The target is the FKBP-type PPIase domain of trigger factor from Rhodopseudomonas palustris.

Target sequence: GDRVTVSFKGTIDGVAFDGGTGEDIPVVIGSASFIPGFEDQLVGIAVGETRTIKVTFPANYASETLAGKPAEFETTATKLEAPQET

Starting antibody Fv, with heavy and light chains each numbered sequentially: VH: EVQLVQSGAEVKKPGESLKISCKGSGYTFTNYYIGWVRQMPGKGLEWMGDILPGGGFTTYSEKFKVQVTISADKSISTAYLQWSSLKASDTAMYYCARDLGGTFYKDDDEYHYWGQGTLVTVSS VL: DIVMTQTPLSLSVTPGQPASISCRSSQSLLKLFGITLLHWYLQKPGQSPQLLIYKVSNRASGVPDRFSGSGSGTDFTLKISRVEAEDVGVYYCSQADVSSVTFGQGTKVEIK

Structure prediction before any mutation:
Amino acid sequence: GDRVTVSFKGTIDGVAFDGGTGEDIPVVIGSASFIPGFEDQLVGIAVGETRTIKVTFPANYASETLAGKPAEFETTATKLEAPQET
Amino acid sequence: EVQLVQSGAEVKKPGESLKISCKGSGYTFTNYYIGWVRQMPGKGLEWMGDILPGGGFTTYSEKFKVQVTISADKSISTAYLQWSSLKASDTAMYYCARDLGGTFYKDDDEYHYWGQGTLVTVSS
Amino acid sequence: DIVMTQTPLSLSVTPGQPASISCRSSQSLLKLFGITLLHWYLQKPGQSPQLLIYKVSNRASGVPDRFSGSGSGTDFTLKISRVEAEDVGVYYCSQADVSSVTFGQGTKVEIK
Repeated sequence: GDRVTVSFKGTIDGVAFDGGTGEDIPVVIGSASFIPGFEDQLVGIAVGETRTIKVTFPANYASETLAGKPAEFETTATKLEAPQET
Repeated sequence: EVQLVQSGAEVKKPGESLKISCKGSGYTFTNYYIGWVRQMPGKGLEWMGDILPGGGFTTYSEKFKVQVTISADKSISTAYLQWSSLKASDTAMYYCARDLGGTFYKDDDEYHYWGQGTLVTVSS
Repeated sequence: DIVMTQTPLSLSVTPGQPASISCRSSQSLLKLFGITLLHWYLQKPGQSPQLLIYKVSNRASGVPDRFSGSGSGTDFTLKISRVEAEDVGVYYCSQADVSSVTFGQGTKVEIK
């Protein structure tokens, strides 16, 4: 349920690709707003920590040029926010 | 099936408070954004902001951030939009919508669900 | 603050003729994982908006193939290959980044 703000750089076979880079992107862990496996690999990340996140784009992904391809994302957490009470 | 059911039409006077509701059913309420959209008479759609009920994370349009409060009660699967002091210029149709921005999943993006709208009329 | 500008704002079309609606953003739209969250909605008279096209070019379930979307960067287009009476209403484009949503002003489509 935490919201993690990340910056990341993605590669396929070591080569950066268009749309693979994001800066200060908020991700709510468990929201299912990102490709499978991306959010799960952010669990427990600390501010300033960098992880290599490994995912494979689903075969039916909306971007046909990325569908089915394994990718790596060098990802740094820049902010953590706990769920707020309402 | 996914449904968003909004509270009924309101007729109010300037200066009065108001809280309108959007009840979600047919899905896990806490896992999806609920956005609010204003449509003034004869005008287009304006995003006001949204909430992710499970975490209480809210985001507001700059235009609306001091005008309204967005909240949710996850125990009854209901999102709210409220004003502390209505103005005549608040007269509009207000929609709630689930997943209005979409997601980076192909399968999750085929439907953006909208409520039926709540007409708010503010006049003296 | 991304501004989405639609042109034209009003369109009167003879049934069976094509229509084209432009949506232009004030800056290049965010593209993540090969996806741009640029969507098109139709609001038929007296109804809530409904999704037509999502992520630039994907038709929502049940939307006829006479509707198509295209574009990138700042310039996006919705095309209706042959307008039918049931297509009347106001068309809106929208963009999302991961934290906000912006709509265009709307394009009213009428049958001539």

All structures and binding effects here are computed predictions, not measurements.

Does heavy L52Y/F104Y weaken the interaction, given that L52 rests on target V28 and the F104 backbone hydrogen-bonds to target S33 and Y61?

No, the predicted interaction tightens, and this variant becomes the baseline. The old contacts remain, while heavy Y52 adds target S31 and heavy Y104 adds target F34. The extra packing probably helps, though neither substitution can be credited alone.

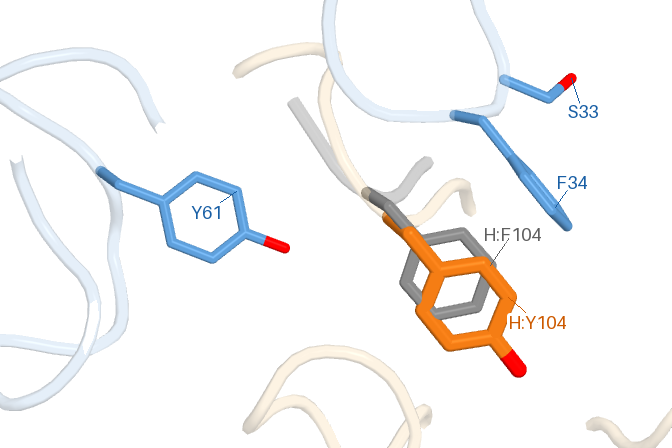
Heavy F104Y beside target S33, F34 and Y61, with the old side chain gray, the new one orange and target residues blue. Throughout, dashed lines are the polar contacts of just the one model drawn; the text follows the consensus of the predictions, so the two can differ.

Heavy F57 lies against target D2, R3, V28 and E81 through P83, and light F33 sits among target F8, F34, F38, F57, Y61 and F73. Is binding better after heavy F57I with light F33L, or not?

Not better. It is predicted to be worse. Heavy I57 keeps only R3, V28 and P83, and light L33 stops packing against F38 and Y61. Smaller aliphatic side chains seem to fill these sites less well than rings.

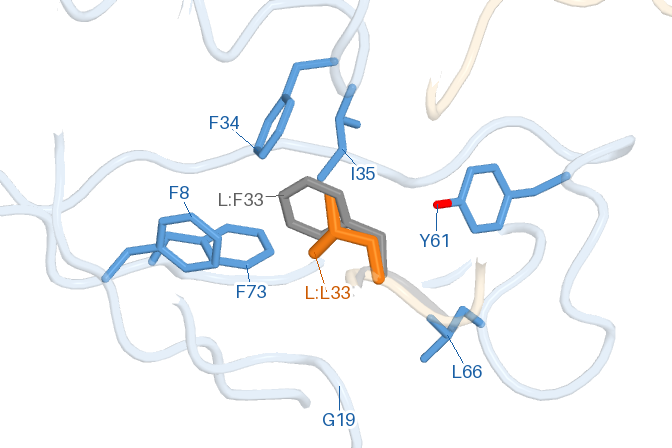
Light F33L among target F8, F34, Y61 and F73.

Does heavy G56R with light F33N render the binder less effective, when G56 grazes target Q84 and T86 and F33 occupies the target's aromatic cluster?

Yes, far less effective in the prediction. No reliable pose emerges, so the new contacts are unknown. A small polar amide is plausibly a poor match for that cluster, though the arginine may also contribute.

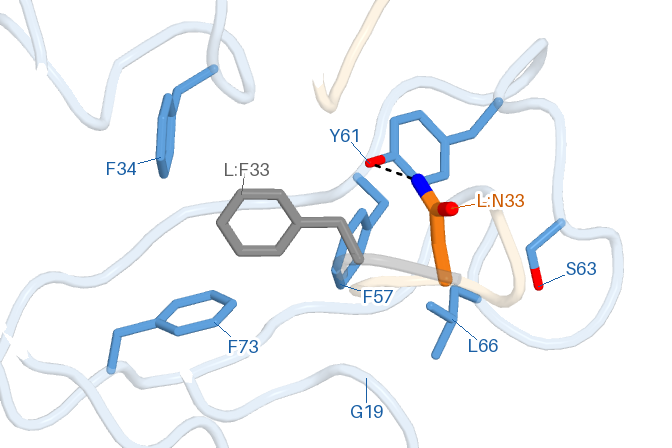
Light F33N with target F34, F57, Y61 and F73.

Heavy Y52 touches target V28 and S31, and light K31 forms a salt bridge with target D18. Is heavy Y52F with light K31E tolerated without loss of affinity?

Yes, predicted affinity is about the same, and the baseline stays. Heavy F52 keeps both contacts, while light E31 loses the bridge and only brushes target G19. Neither the hydroxyl nor the salt bridge appears essential, unless their effects cancel.

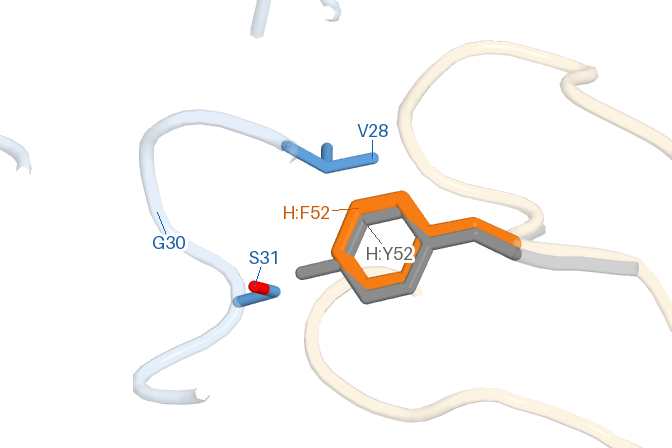
Heavy Y52F beside target V28, G30 and S31.

Heavy G55 shares a backbone hydrogen bond with target Q84, and heavy T58 just reaches target R3. Might you tell me if heavy G55V/T58W makes this a weaker binder?

Yes, it is predicted to be weaker. Heavy V55 meets target G1 and V28 but loses the bond, and heavy W58 lies along target Q84 through T86. Heavy Y52 also leaves V28, suggesting that the added bulk unseats the loop.

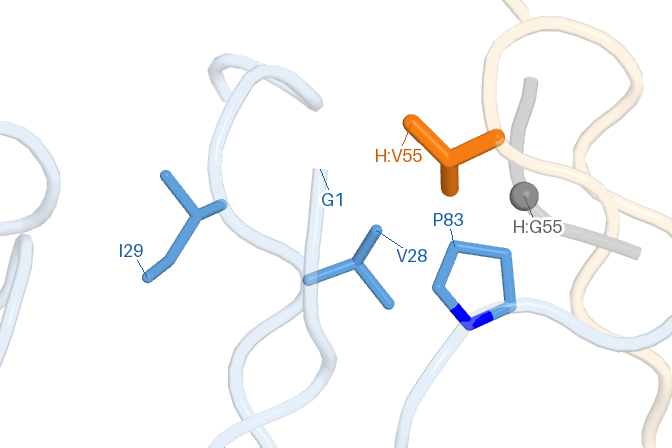
Heavy G55V with target G1, V28, I29 and P83.

Does heavy Y52N with light I35Y weaken the interaction, where Y52 covers target V28 and S31 and I35 leans on target Y61?

Yes, it weakens the modelled interaction. Light Y35 adds packing and a hydrogen bond with target A62, but heavy N52 retains only V28. Losing the ring at heavy 52 may cost more than the light chain gains.

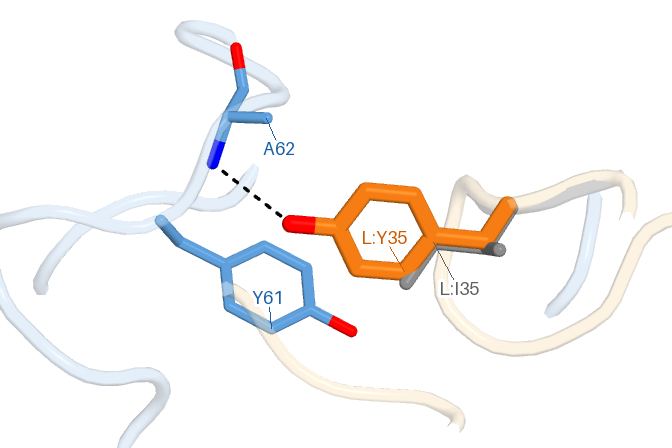
Light I35Y next to target Y61 and A62.

Light L32 nestles against target F8 and I25, and heavy Y52 against target V28 and S31. Is binding better after heavy Y52S with light L32G, or not?

Not at all: predicted binding is far worse. Heavy S52 has no lasting contact, and light G32 trades its packing for backbone hydrogen bonds to target G19 and T21. The heavy chain's backbone bonds to target Q84 and S33 also disappear. Removing two large side chains probably lets the whole interface shift.

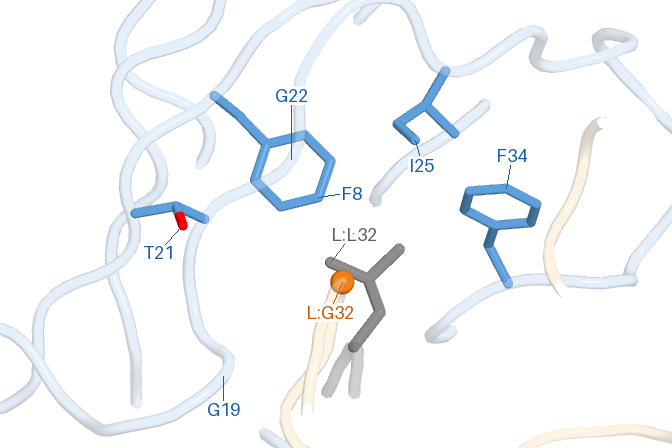
Light L32G with target F8, G19, T21 and I25.

Does heavy N31R with light F33R render the binder less effective, given that N31 skims target S31 and F33 fills the aromatic cluster?

Yes, it is computed to be less effective. Heavy R31 finds no steady partner. Light R33 hydrogen-bonds to target S33 and Y61 but packs only against target F34. A charged group likely suits this hydrophobic pocket poorly.

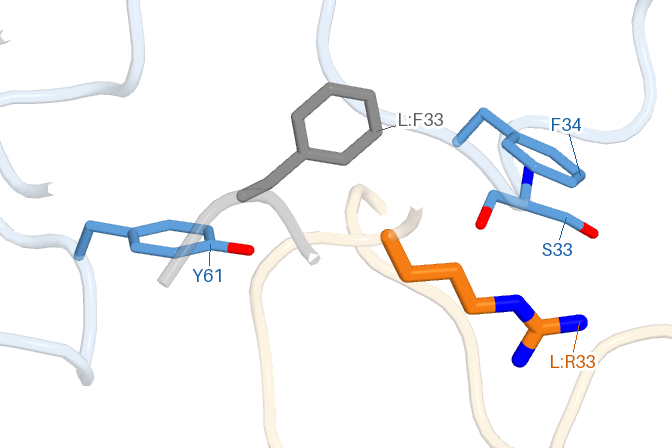
Light F33R near target S33, F34 and Y61, with the old binder laid onto the new pose.

Heavy G55 holds target Q84 through its backbone, while heavy G102 has no stable contact. Is heavy G55Y/G102K tolerated without loss of affinity?

Yes, and predicted affinity even improves, so both substitutions enter the baseline. Heavy Y55 keeps the Q84 bond and spreads over target G1, V28, G30 and P83. Heavy K102 makes no steady contact, although nearby heavy Y105 moves from target F34 and I35 to N60 and Y61. The new ring's packing is the likelier cause, but this step does not isolate it.

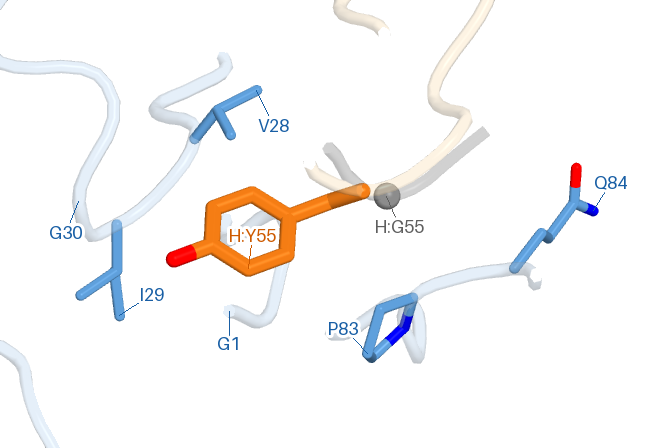
Heavy G55Y with target G1, V28, G30, P83 and Q84.

Heavy Y55 now covers that patch, and heavy Y105 touches target P36, P58 and Y61 while hydrogen-bonding to N60. Could you tell me if heavy Y55R/Y105M makes a weaker binder?

Yes, a weaker one by prediction. Heavy R55 has only a hydrogen bond to the backbone of target I29. Heavy M105 gives up the N60 bond but contacts target S33 through P36 and Y61. Since methionine stays well engaged, the lost packing at heavy 55 may matter more.

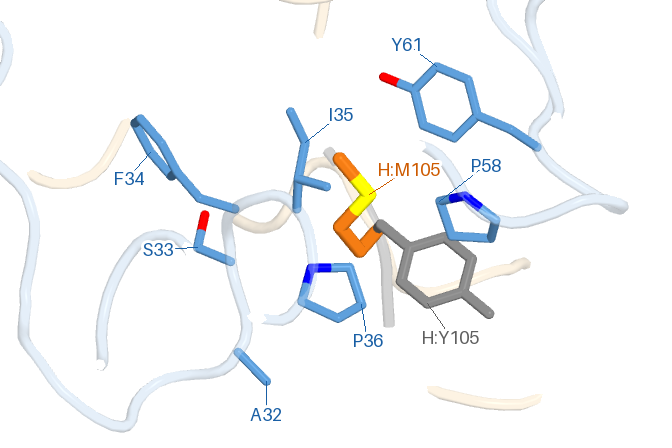
Heavy Y105M among target S33, F34, I35, P36 and Y61.

Does heavy Y52F with light V98P weaken the interaction, when Y52 meets target V28 and S31 and V98 meets target I25, P26 and F34?

No, the computed interaction tightens, and both join the baseline. Heavy F52 keeps its partners, and light P98 keeps I25 and P26. No added contact explains the gain. Y52F was part of a neutral step earlier, which hints at proline, perhaps through a stiffer loop.

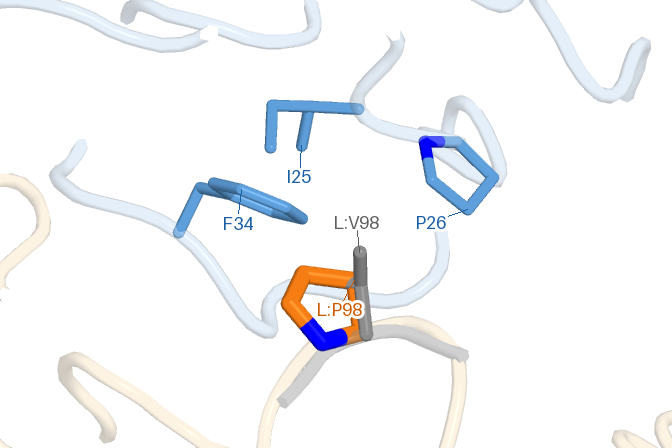
Light V98P beside target I25, P26 and F34.

Light L32 contacts target F8 and I25, and light I35 lies along target Y61, A62 and S63. Is binding better after light L32F/I35E, or not?

Not better; predicted binding is essentially unchanged, and the baseline stays. Light F32 adds target G22, light E35 only grazes its neighbours, and light K31 loses its salt bridge. Gains and losses may balance.

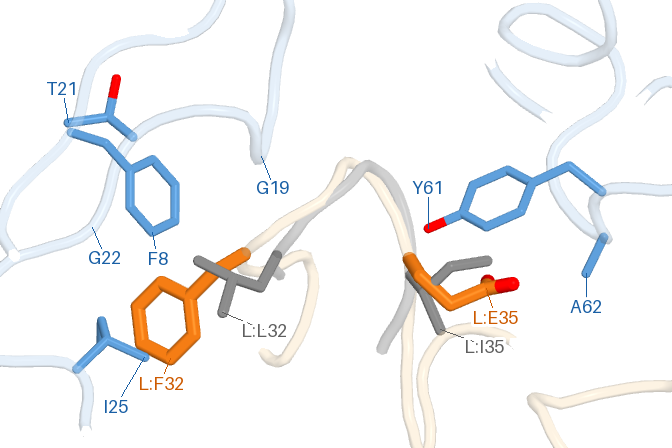
Light L32F/I35E with target F8, G22, I25, Y61 and A62.

Does heavy G56L with light S99D render the binder less effective, given that G56 hardly touches target Q84 and T86, and S99 only brushes target P26?

Yes, less effective as modelled. The new side chains settle against Q84 and P26 respectively, but hydrogen bonds from heavy P53 to target T86 and heavy Y105 to target N60 vanish. Glycine may allow a loop shape that leucine resists, or aspartate may sit poorly against a nonpolar ring.

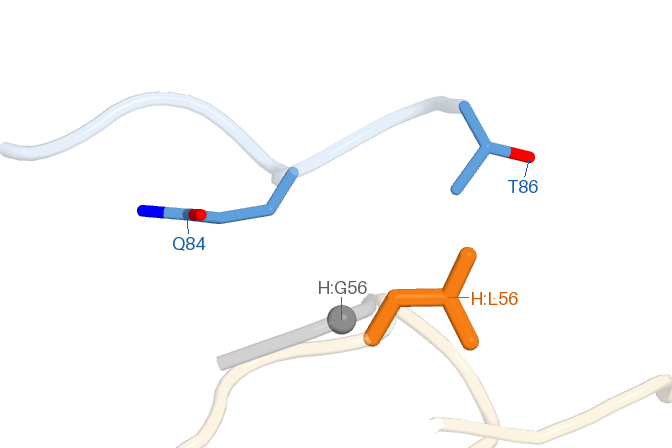
Heavy G56L near target Q84 and T86.

With heavy F52 on target V28 and S31, and heavy G56 close to target Q84 and T86, is heavy F52S/G56T tolerated without loss of affinity?

No, predicted affinity drops. Heavy T56 gains target P83 and a backbone bond to Q84, but heavy S52 keeps only V28, and heavy Y55 leaves target G1 and G30. Again, the ring and the glycine may help position this loop.

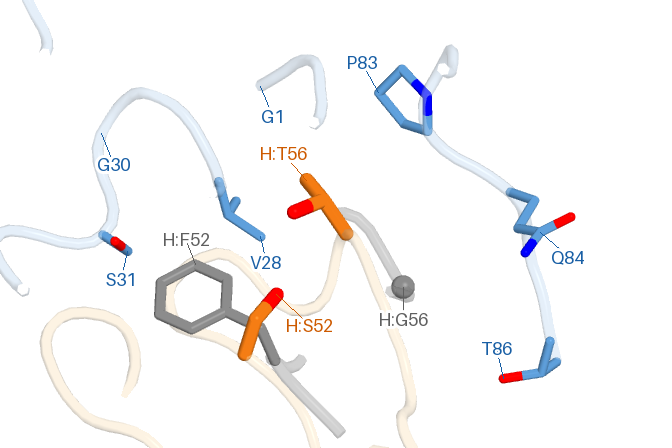
Heavy F52S/G56T with target V28, S31, P83 and Q84.

Heavy K102 only skims target S33, as light K55 does target A62. I wonder, does heavy K102R with light K55L make a weaker binder?

Yes, it is expected to bind more weakly. Neither new side chain gains a contact, while heavy Y105 loses target N60 and Y61 and heavy K106 loses its bond to target S31. The effect seems indirect, since contacts at the substituted positions do not explain it.

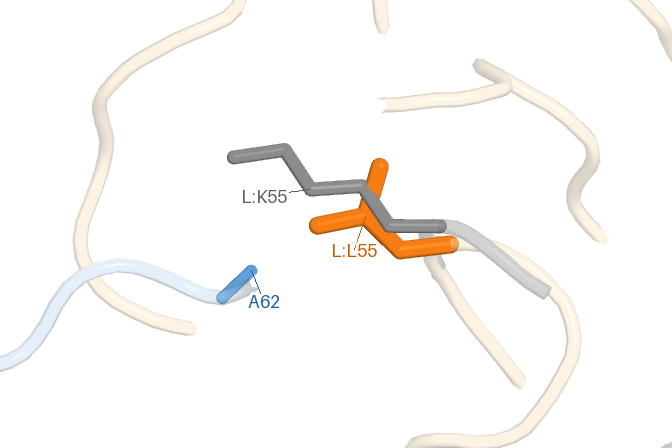
Light K55L near target A62.

Does heavy Y55G/T103S weaken the interaction, where Y55 covers target G1, G30 and P83 and T103 rests on target S33?

Yes, it weakens the predicted interaction. Heavy G55 keeps just the backbone bond to target Q84, and heavy S103 scarcely reaches target A32 and S33. This fits a useful role for the tyrosine ring, though threonine's methyl group may count too.

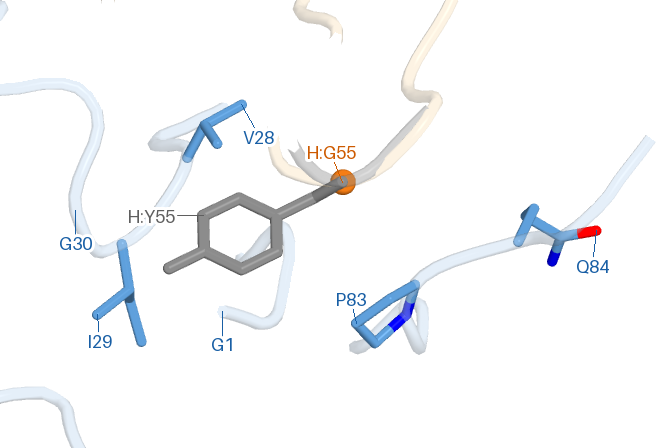
Heavy Y55G with target G1, G30, P83 and Q84.

Which design comes out best overall?

The one carrying heavy L52F/G55Y/G102K/F104Y and light V98P. It is predicted to bind far better than the start, with a confidently modelled interface.

Its sequence: VH: EVQLVQSGAEVKKPGESLKISCKGSGYTFTNYYIGWVRQMPGKGLEWMGDIFPGYGFTTYSEKFKVQVTISADKSISTAYLQWSSLKASDTAMYYCARDLGKTYYKDDDEYHYWGQGTLVTVSS VL: DIVMTQTPLSLSVTPGQPASISCRSSQSLLKLFGITLLHWYLQKPGQSPQLLIYKVSNRASGVPDRFSGSGSGTDFTLKISRVEAEDVGVYYCSQADPSSVTFGQGTKVEIK

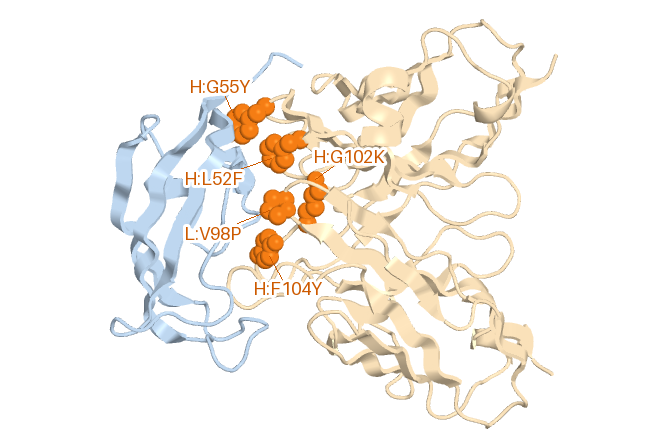
The whole final complex, with the target pale blue, the binder pale orange and side chains that differ from the start as orange spheres.

What does this target want from a binder?

The predictions favor aromatic packing in two regions. In one, light F33 fills the cluster around target F8, F34 and F73, supported by leucine or phenylalanine at light 32 and proline at light 98 against target I25. In the other, rings at heavy 52, 55 and 57 cover the surface around target V28, G30 and P83. Heavy T103 through K106 add packing and hydrogen bonds around target S33 and N60, while the salt bridge to target D18 looks dispensable.

The predictions disfavor aliphatic, polar or charged replacements at light 33, glycine at light 32, small polar residues at heavy 52, giving up tyrosine at heavy 55, and adding a side chain at heavy 56. Because the substitutions come in pairs, each of these preferences is an inference.